Interviewer: The target is a DUF5678 domain-containing protein from the Parcubacteria group: MSEKFIGKNIKLSLEFDRYLSKHPDTFKKIPKGACVVITVKGDDAFNRQSKILVDKTRTKTRKCIEARKEGSRWILQPSAV

The starting binder is a nanobody: QVQLQESGGGLVQAGGSLRLSCAAAGRTDSLEFMGWFRQAPGKEREFVGTMILPDGETYYADSVKGRFIISRDNAKNTVYLQMNSLKPEDTAVYYCAAQNYIIRKGRGLFYWGQGTQVTVSS

This is the structural model for those sequences.
């Protein structure tokens, strides 16, 4: 994986954590123990690598959610992987 | 949950070396990254480097490449930061950070240690 991908993934994951702390109603909708995949609208290369990273890390079958950044907003939706 | 404990900080002369340790305890089987950030007074916390835990690959900020080395003890979920050729501008509180791909018990994706001070004198 490239340095550019790793840096962006870390930055976005920190942004998502901050978003959840400010939006407790959204946080409540995430099932406990859910796998989270960070993605960005319009950045297919990043999104592909993000999914590969989570898949490499998984040790159990889990239902995942996609946390997609769209501009300044975060959209949560089911993920295939 | 994951608990992180840093150790190894201190005072060192420019050109010297220090090794920081970060021990992870708790539910560590779902961590994606373990790595290091630092924060100097009056500055934003900045990325230093990380290890991708599934395969052990490491990545560094440009400012520390070639001088800092991240390694791990596979038996104990401990990562190290070997800091060589230290400069006064490396002075900061160093934080261990771990990223988890699983959200548990109202926690986000990142866990942080309490930080350890590194001071590099000229």

What is the site like?

Designer: It combines a helical surface, including target Ile10, Leu14 and Leu53, with a strand around target Val36. Numbering is sequential along each chain, with no antibody scheme. All structures and outcomes here are computed, not measured, and real binding may differ.

Interviewer: Binder Arg107 grazes target Phe27, and Leu109 meets target Asp17 and Val36. Which way does predicted affinity move with R107Y/L109M?

Designer: It stays about level, so the starting design remains the incumbent. Met109 additionally reaches target Ile38, with no evident benefit.

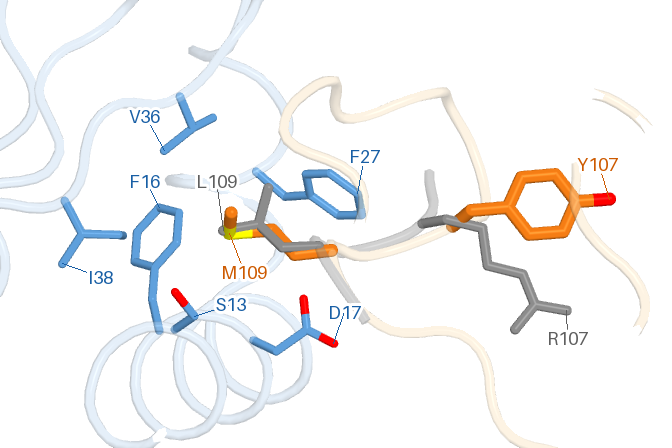
R107Y/L109M near target Phe27, Val36 and Ile38, with old side chains gray, new ones orange and target residues blue. Here and below, any dashes link polar atoms that lie close in one sampled model; a bond that most other predictions lack is treated as absent in the text.

Interviewer: Binder Tyr101 contacts target Cys35, Val36, Val54 and Thr57 through Thr59, while Phe110 covers target Ile10, Ser13 and Leu14. Is Y101W/F110L expected to enhance or reduce affinity?

Designer: It is expected to reduce it. Trp101 loses target Thr57 through Thr59, and Leu110 loses target Ile10 and Ser13. Either may fit less snugly.

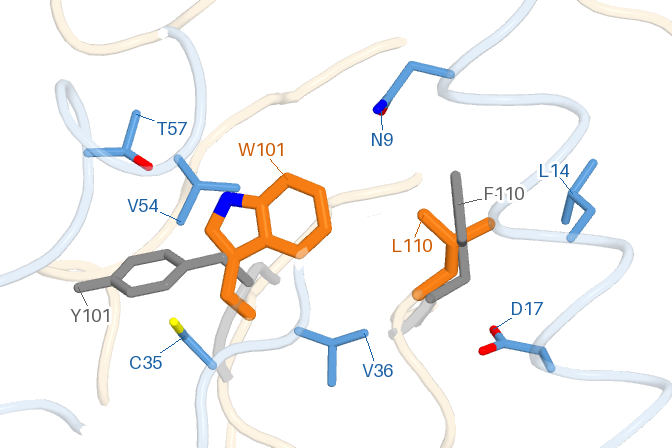
Y101W/F110L beside target Leu14, Cys35 and Val54.

Interviewer: Binder Glu32 rests against target Leu53 and Thr57, while Asn100 has no lasting contact. Is predicted binding better after E32D/N100S, or not?

Designer: Better, yes, and this becomes the incumbent. Asp32 keeps only target Thr57, and Ser100 still lacks a partner. Binder Tyr60 and Tyr101 gain hydrogen bonds to target Glu3 and Asn9 respectively, so the effect may be indirect.

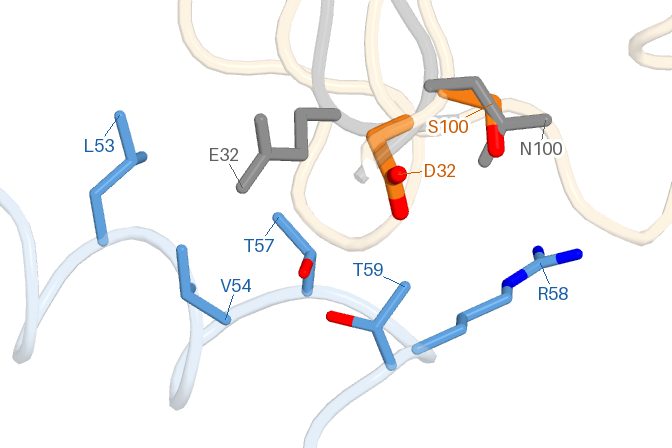
E32D/N100S near target Leu53 and Thr57.

Interviewer: Binder Phe33 touches target Ile10 and Leu53, and Tyr59 lies along target Met1 through Glu3 and Ile6. Binder Ile102 meets target Gly33, Thr59 and Arg62, and Gly108 grazes target Asp17. If built, would F33E/Y59R/I102S/G108A beat the incumbent?

Designer: Probably not; it is predicted to fall short. Glu33 and Ser102 hardly reach the target, and Arg59 keeps only target Met1. Lost nonpolar contact is a plausible cause.

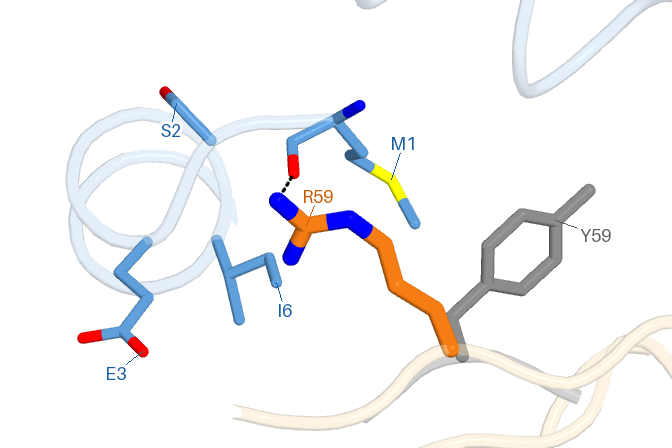
Y59R near target Met1, Glu3 and Ile6, with the old binder laid onto the new pose.

Interviewer: Binder Ile103 nestles against target Phe27, Ile30 and Val36, pairing backbones with Gly33 and Ala34. Binder Leu109 meets target Asp17 and Val36. Estimate whether I103L/L109R improves, impairs or maintains binding.

Designer: It likely impairs it, severely. Leu103 reaches target Leu20 but loses the Gly33 bond. Arg109 bonds to target Ser13, yet puts a charge near nonpolar surface, which may be costly.

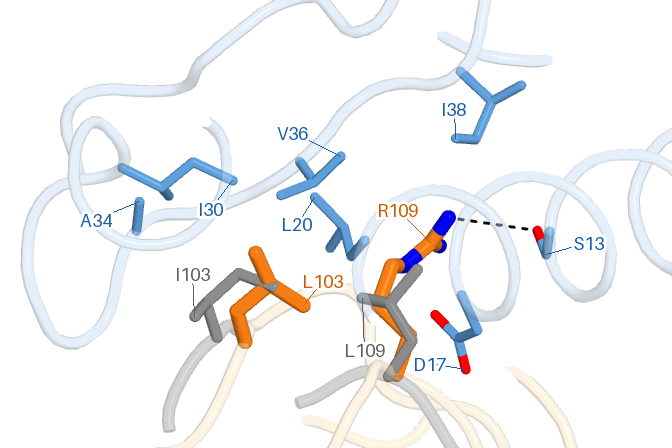
I103L/L109R among target Ser13, Leu20, Ile30 and Val36.

Interviewer: Binder Asp32 touches target Thr57, and Ile102 touches target Gly33, Thr59 and Arg62. In your opinion, does D32E/I102V push predicted affinity up or down?

Designer: Neither, it seems. Glu32 regains target Leu53, and Val102 loses target Thr59. The hydrogen bonds gained with E32D/N100S disappear, so they may not explain that improvement.

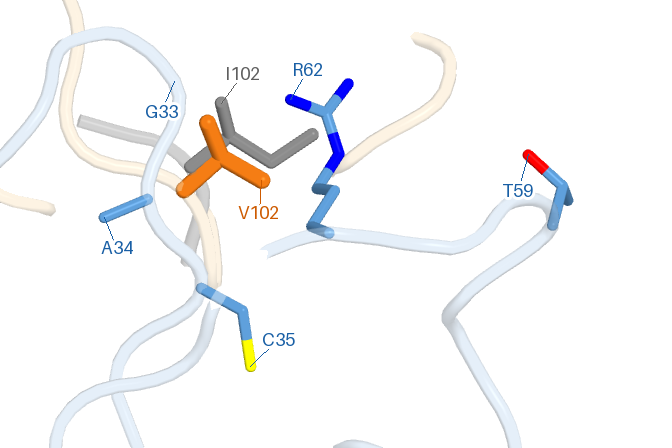
I102V beside target Gly33, Thr59 and Arg62.

Interviewer: Binder Pro54 touches target Thr57. Binder Tyr101 hydrogen-bonds to target Asn9 and Val36 and leans on Leu53, Val54 and Thr57. Which direction does modelled affinity move with P54V/Y101F?

Designer: Upward, and both substitutions carry forward. Binder Val54 adds target Lys56, while Phe101 keeps everything but the Asn9 bond. The hydroxyl appears dispensable, though neither substitution can take sole credit.

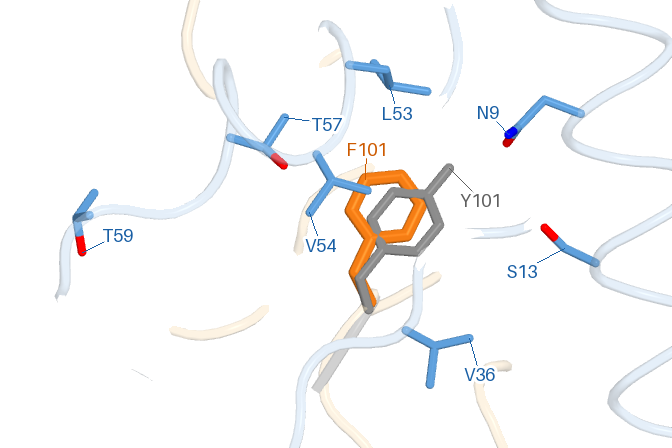
Y101F among target Asn9, Val36, Leu53 and Val54.

Interviewer: Binder Ser30 has no stable partner, Gln99 hydrogen-bonds to target Ser13, Lys105 touches target Lys32, and Arg107 skims target Phe27. Should we expect S30D/Q99L/K105R/R107H to enhance or reduce affinity?

Designer: The expectation is enhancement, making this the incumbent. Leu99 sits against target Ser13, and binder Leu109 gains target Phe16. Asp30 and His107 make only glancing contact. Better packing may outweigh repulsion between Arg105 and target Lys32.

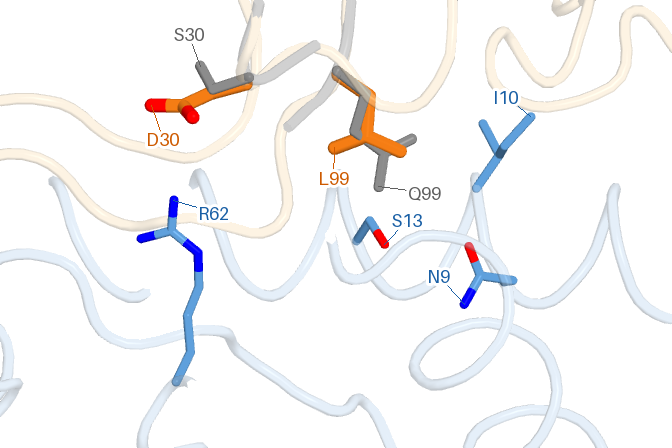
S30D/Q99L near target Ser13 and Arg62.

Interviewer: Binder Tyr59 lines the target's N-terminus, Leu99 touches target Ser13, and Gly106 and Gly108 skim target Phe27, the latter also Asp17. Is computed binding better after Y59H/L99R/G106S/G108F, or not?

Designer: No, it's worse. His59 hydrogen-bonds to target Glu3, and Arg99 to target Asn9 and Ser13. However, binder Phe101 loses target Leu53 and Leu109 loses target Phe16. The polar gains perhaps cannot repay that.

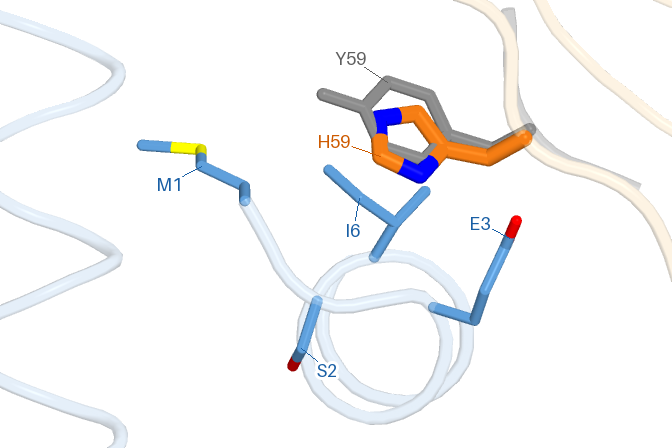
Y59H beside target Met1, Glu3 and Ile6.

Interviewer: Binder Phe33 spans target Ile10 and Leu53, and Tyr59 covers the target's N-terminus. Assuming F33I/Y59N were built, would it outbind the incumbent?

Designer: Probably not; it is predicted to be weaker. Ile33 only brushes those partners, and Asn59 loses target Met1 and Ser2. The smaller side chains seem to lack reach.

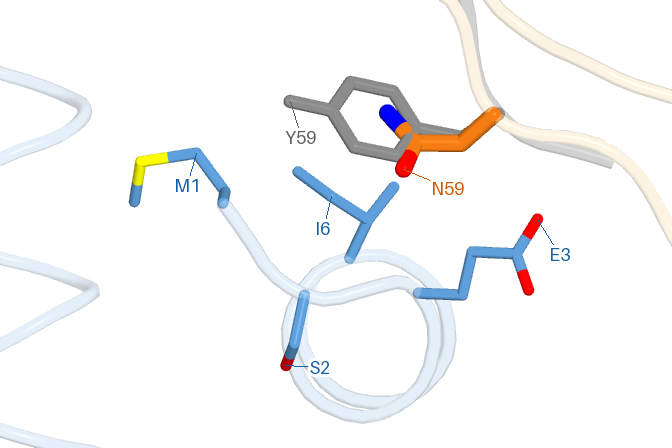
Y59N near target Met1, Ser2, Glu3 and Ile6.

Interviewer: Binder Phe33 has those same partners, while Phe101 touches target Leu53 and pairs backbones with Val36. What is your estimate for F33L/F101I: improved, impaired or maintained binding?

Designer: Likely impaired. Leu33 loses target Ile10, and Ile101 shifts to target Cys35 and Val54. Neither sits firmly against target Leu53, suggesting that shape matters alongside hydrophobicity.

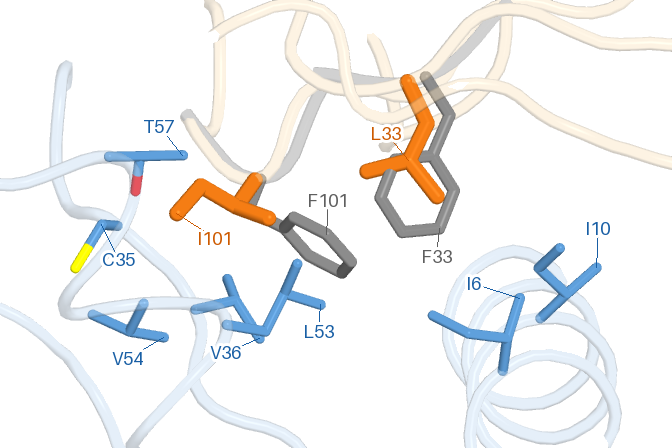
F33L/F101I among target Ile10, Cys35, Leu53 and Val54.

Interviewer: Binder Phe101 meets target Leu53, and Ile103 meets target Ile30 and Val36. I'd welcome your view on whether F101I/I103S pushes predicted affinity up or down.

Designer: Down. The backbone bonds survive, but those side-chain contacts go, with Ile101 again shifting. Backbone pairing apparently needs nonpolar support.

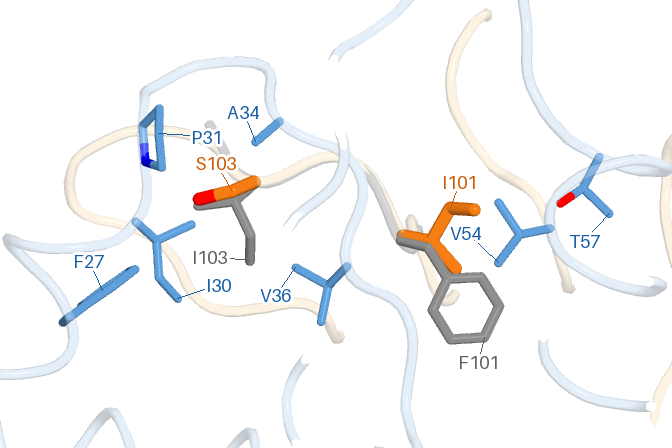
F101I/I103S near target Ile30, Val36 and Val54.

Interviewer: Binder Ile52 lightly brushes target Ile6, Leu53, Lys56 and Thr57, and Tyr59 lines the target's N-terminus. Where does computed affinity move with I52L/Y59K?

Designer: Nowhere much. Lys59 trades target Met1 and Ser2 for Gly7, while Leu52 settles against target Met1, Ile6 and Leu53, possibly compensating.

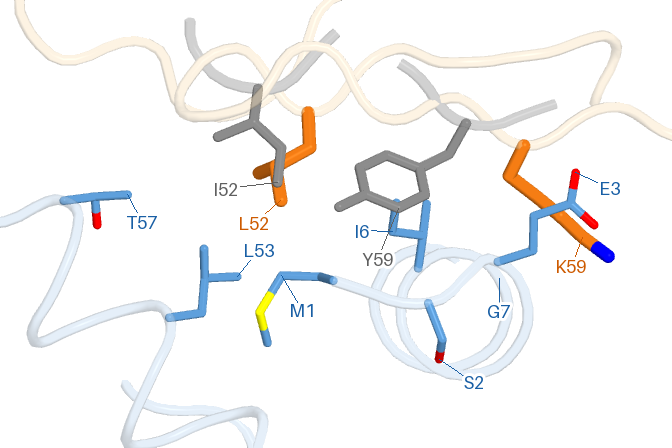
I52L/Y59K beside target Met1, Ile6, Gly7 and Leu53.

Interviewer: Binder Phe33 contacts target Ile10 and Leu53, and Phe110 covers target Ser13, Leu14 and Asp17. Is F33I/F110T expected to be affinity-enhancing or affinity-reducing?

Designer: Expected to be reducing. Thr110 adds a hydrogen bond to target Asp17 but loses Leu14, and Ile33 loses target Ile10. Uncovering that hydrophobic helix face is the likely cost.

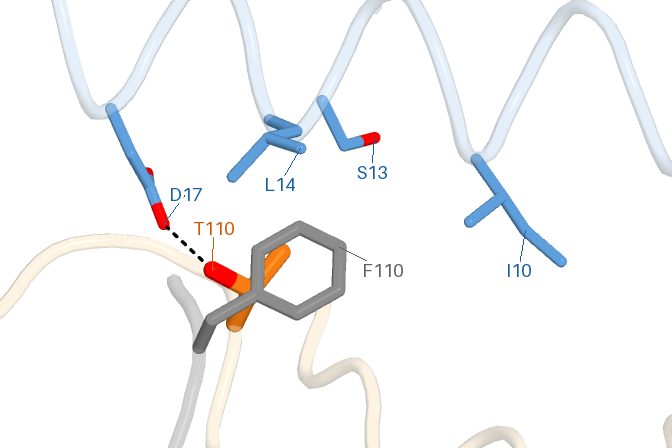
F110T against target Ser13, Leu14 and Asp17.

Interviewer: With binder Tyr59 at the target's N-terminus and Phe110 on that same helix, is predicted binding better after Y59W/F110K, or not?

Designer: No, it's far worse. Lys110 forms a salt bridge with target Asp17 but loses Ser13, and Trp59 loses target Met1, Ser2 and Ile6. The charge pair probably cannot replace the original rings' fit.

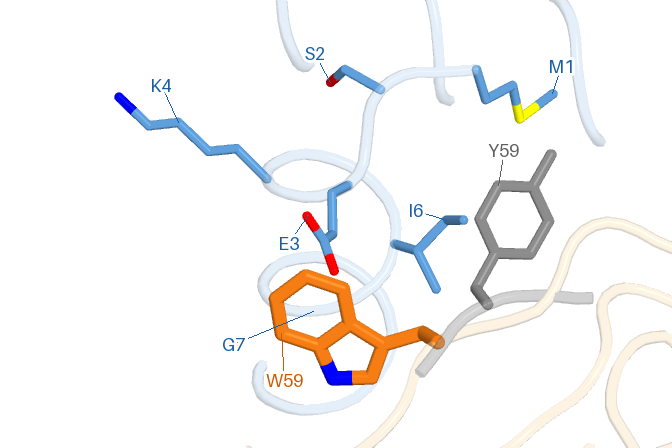
Y59W near target Met1, Glu3, Ile6 and Gly7.

Interviewer: Binder Ile52 grazes target Lys56 and nearby residues, while binder Val54 touches that lysine and Glu57 salt-bridges it. Binder His107 skims target Phe27. Would I52L/V54S/E57K/H107R, if built, beat the incumbent?

Designer: Probably not; they are predicted to be about even. Lys57 loses the bridge and Ser54 loosens, while Leu52 rests against target Leu53 and Lys56, perhaps offsetting both.

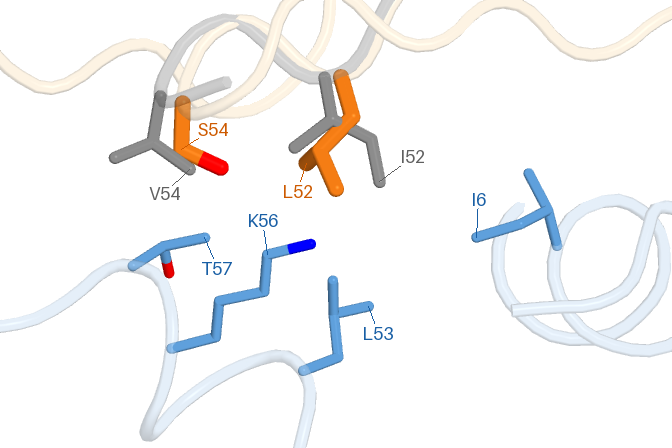
I52L/V54S beside target Leu53, Lys56 and Thr57.

Interviewer: Binder Asp30 just reaches target Arg62, and Phe101 meets target Val36 and Leu53. Estimate whether D30H/F101S improves, impairs or maintains binding.

Designer: It likely impairs it. His30 has no lasting partner, and Ser101 keeps only its backbone bond to target Val36. The missing ring is a plausible cause.

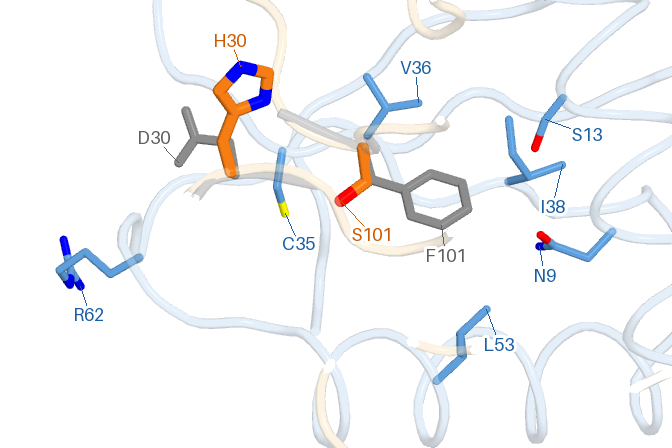
D30H/F101S near target Val36, Leu53 and Arg62.

Interviewer: Binder Phe33 touches target Ile10 and Leu53, and Asp55 salt-bridges target Lys56. Binder Ile102 meets target Gly33, Cys35 and Arg62, and Gly108 skims target Asp17 and Phe27. Do you think F33D/D55H/I102L/G108E pushes modelled affinity up or down?

Designer: Down, sharply. Asp33 swaps its hydrophobic contacts for a salt bridge with target Arg58, His55 loses target Lys56, and Leu102 loses target Cys35. Those losses probably outweigh the new bridge.

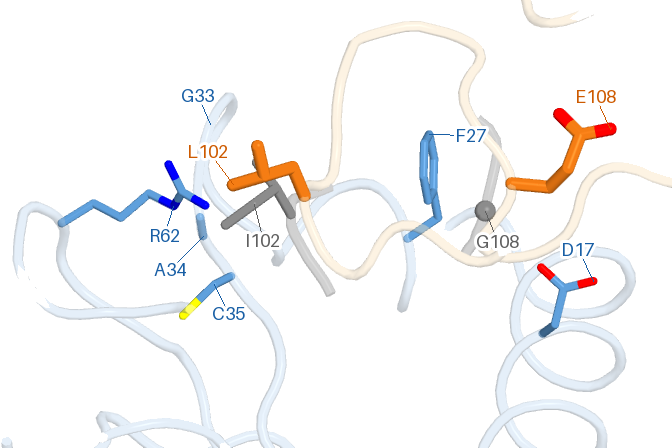
I102L/G108E near target Asp17, Gly33, Cys35 and Arg62.

Interviewer: Which design is best overall?

Designer: The one carrying S30D/E32D/P54V/Q99L/N100S/Y101F/K105R/R107H. It is predicted to bind far better than the start, with a confidently modelled interface. Its sequence is: QVQLQESGGGLVQAGGSLRLSCAAAGRTDDLDFMGWFRQAPGKEREFVGTMILVDGETYYADSVKGRFIISRDNAKNTVYLQMNSLKPEDTAVYYCAALSFIIRRGHGLFYWGQGTQVTVSS

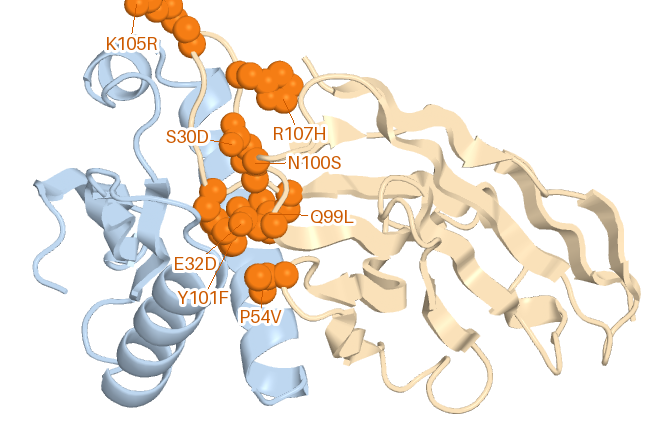
The whole final complex, with the target pale blue, the binder pale orange and side chains that differ from the start as orange spheres.

Interviewer: What does this target want from a binder?

Designer: Substitutions always come in groups here, so individual roles are inferred. The predictions favor phenylalanine at binder positions 33, 101 and 110, covering target Ile10, Leu53 and Leu14. They also favor backbone pairing with target Gly33, Ala34 and Val36, supported by nonpolar binder Ile103, and leucines at binder 99 and 109 near target Ser13.

Binder Tyr59 suits the target's N-terminus, though lysine is tolerated alongside Leu52. Acidic binder Asp55 complements target Lys56, while binder positions 57 and 107 look permissive.

The predictions argue against shrinking those phenylalanines or putting charges at binder 33, 109 or 110. Designs that give up hydrophobic fit there fare worse even when they gain a hydrogen bond or salt bridge.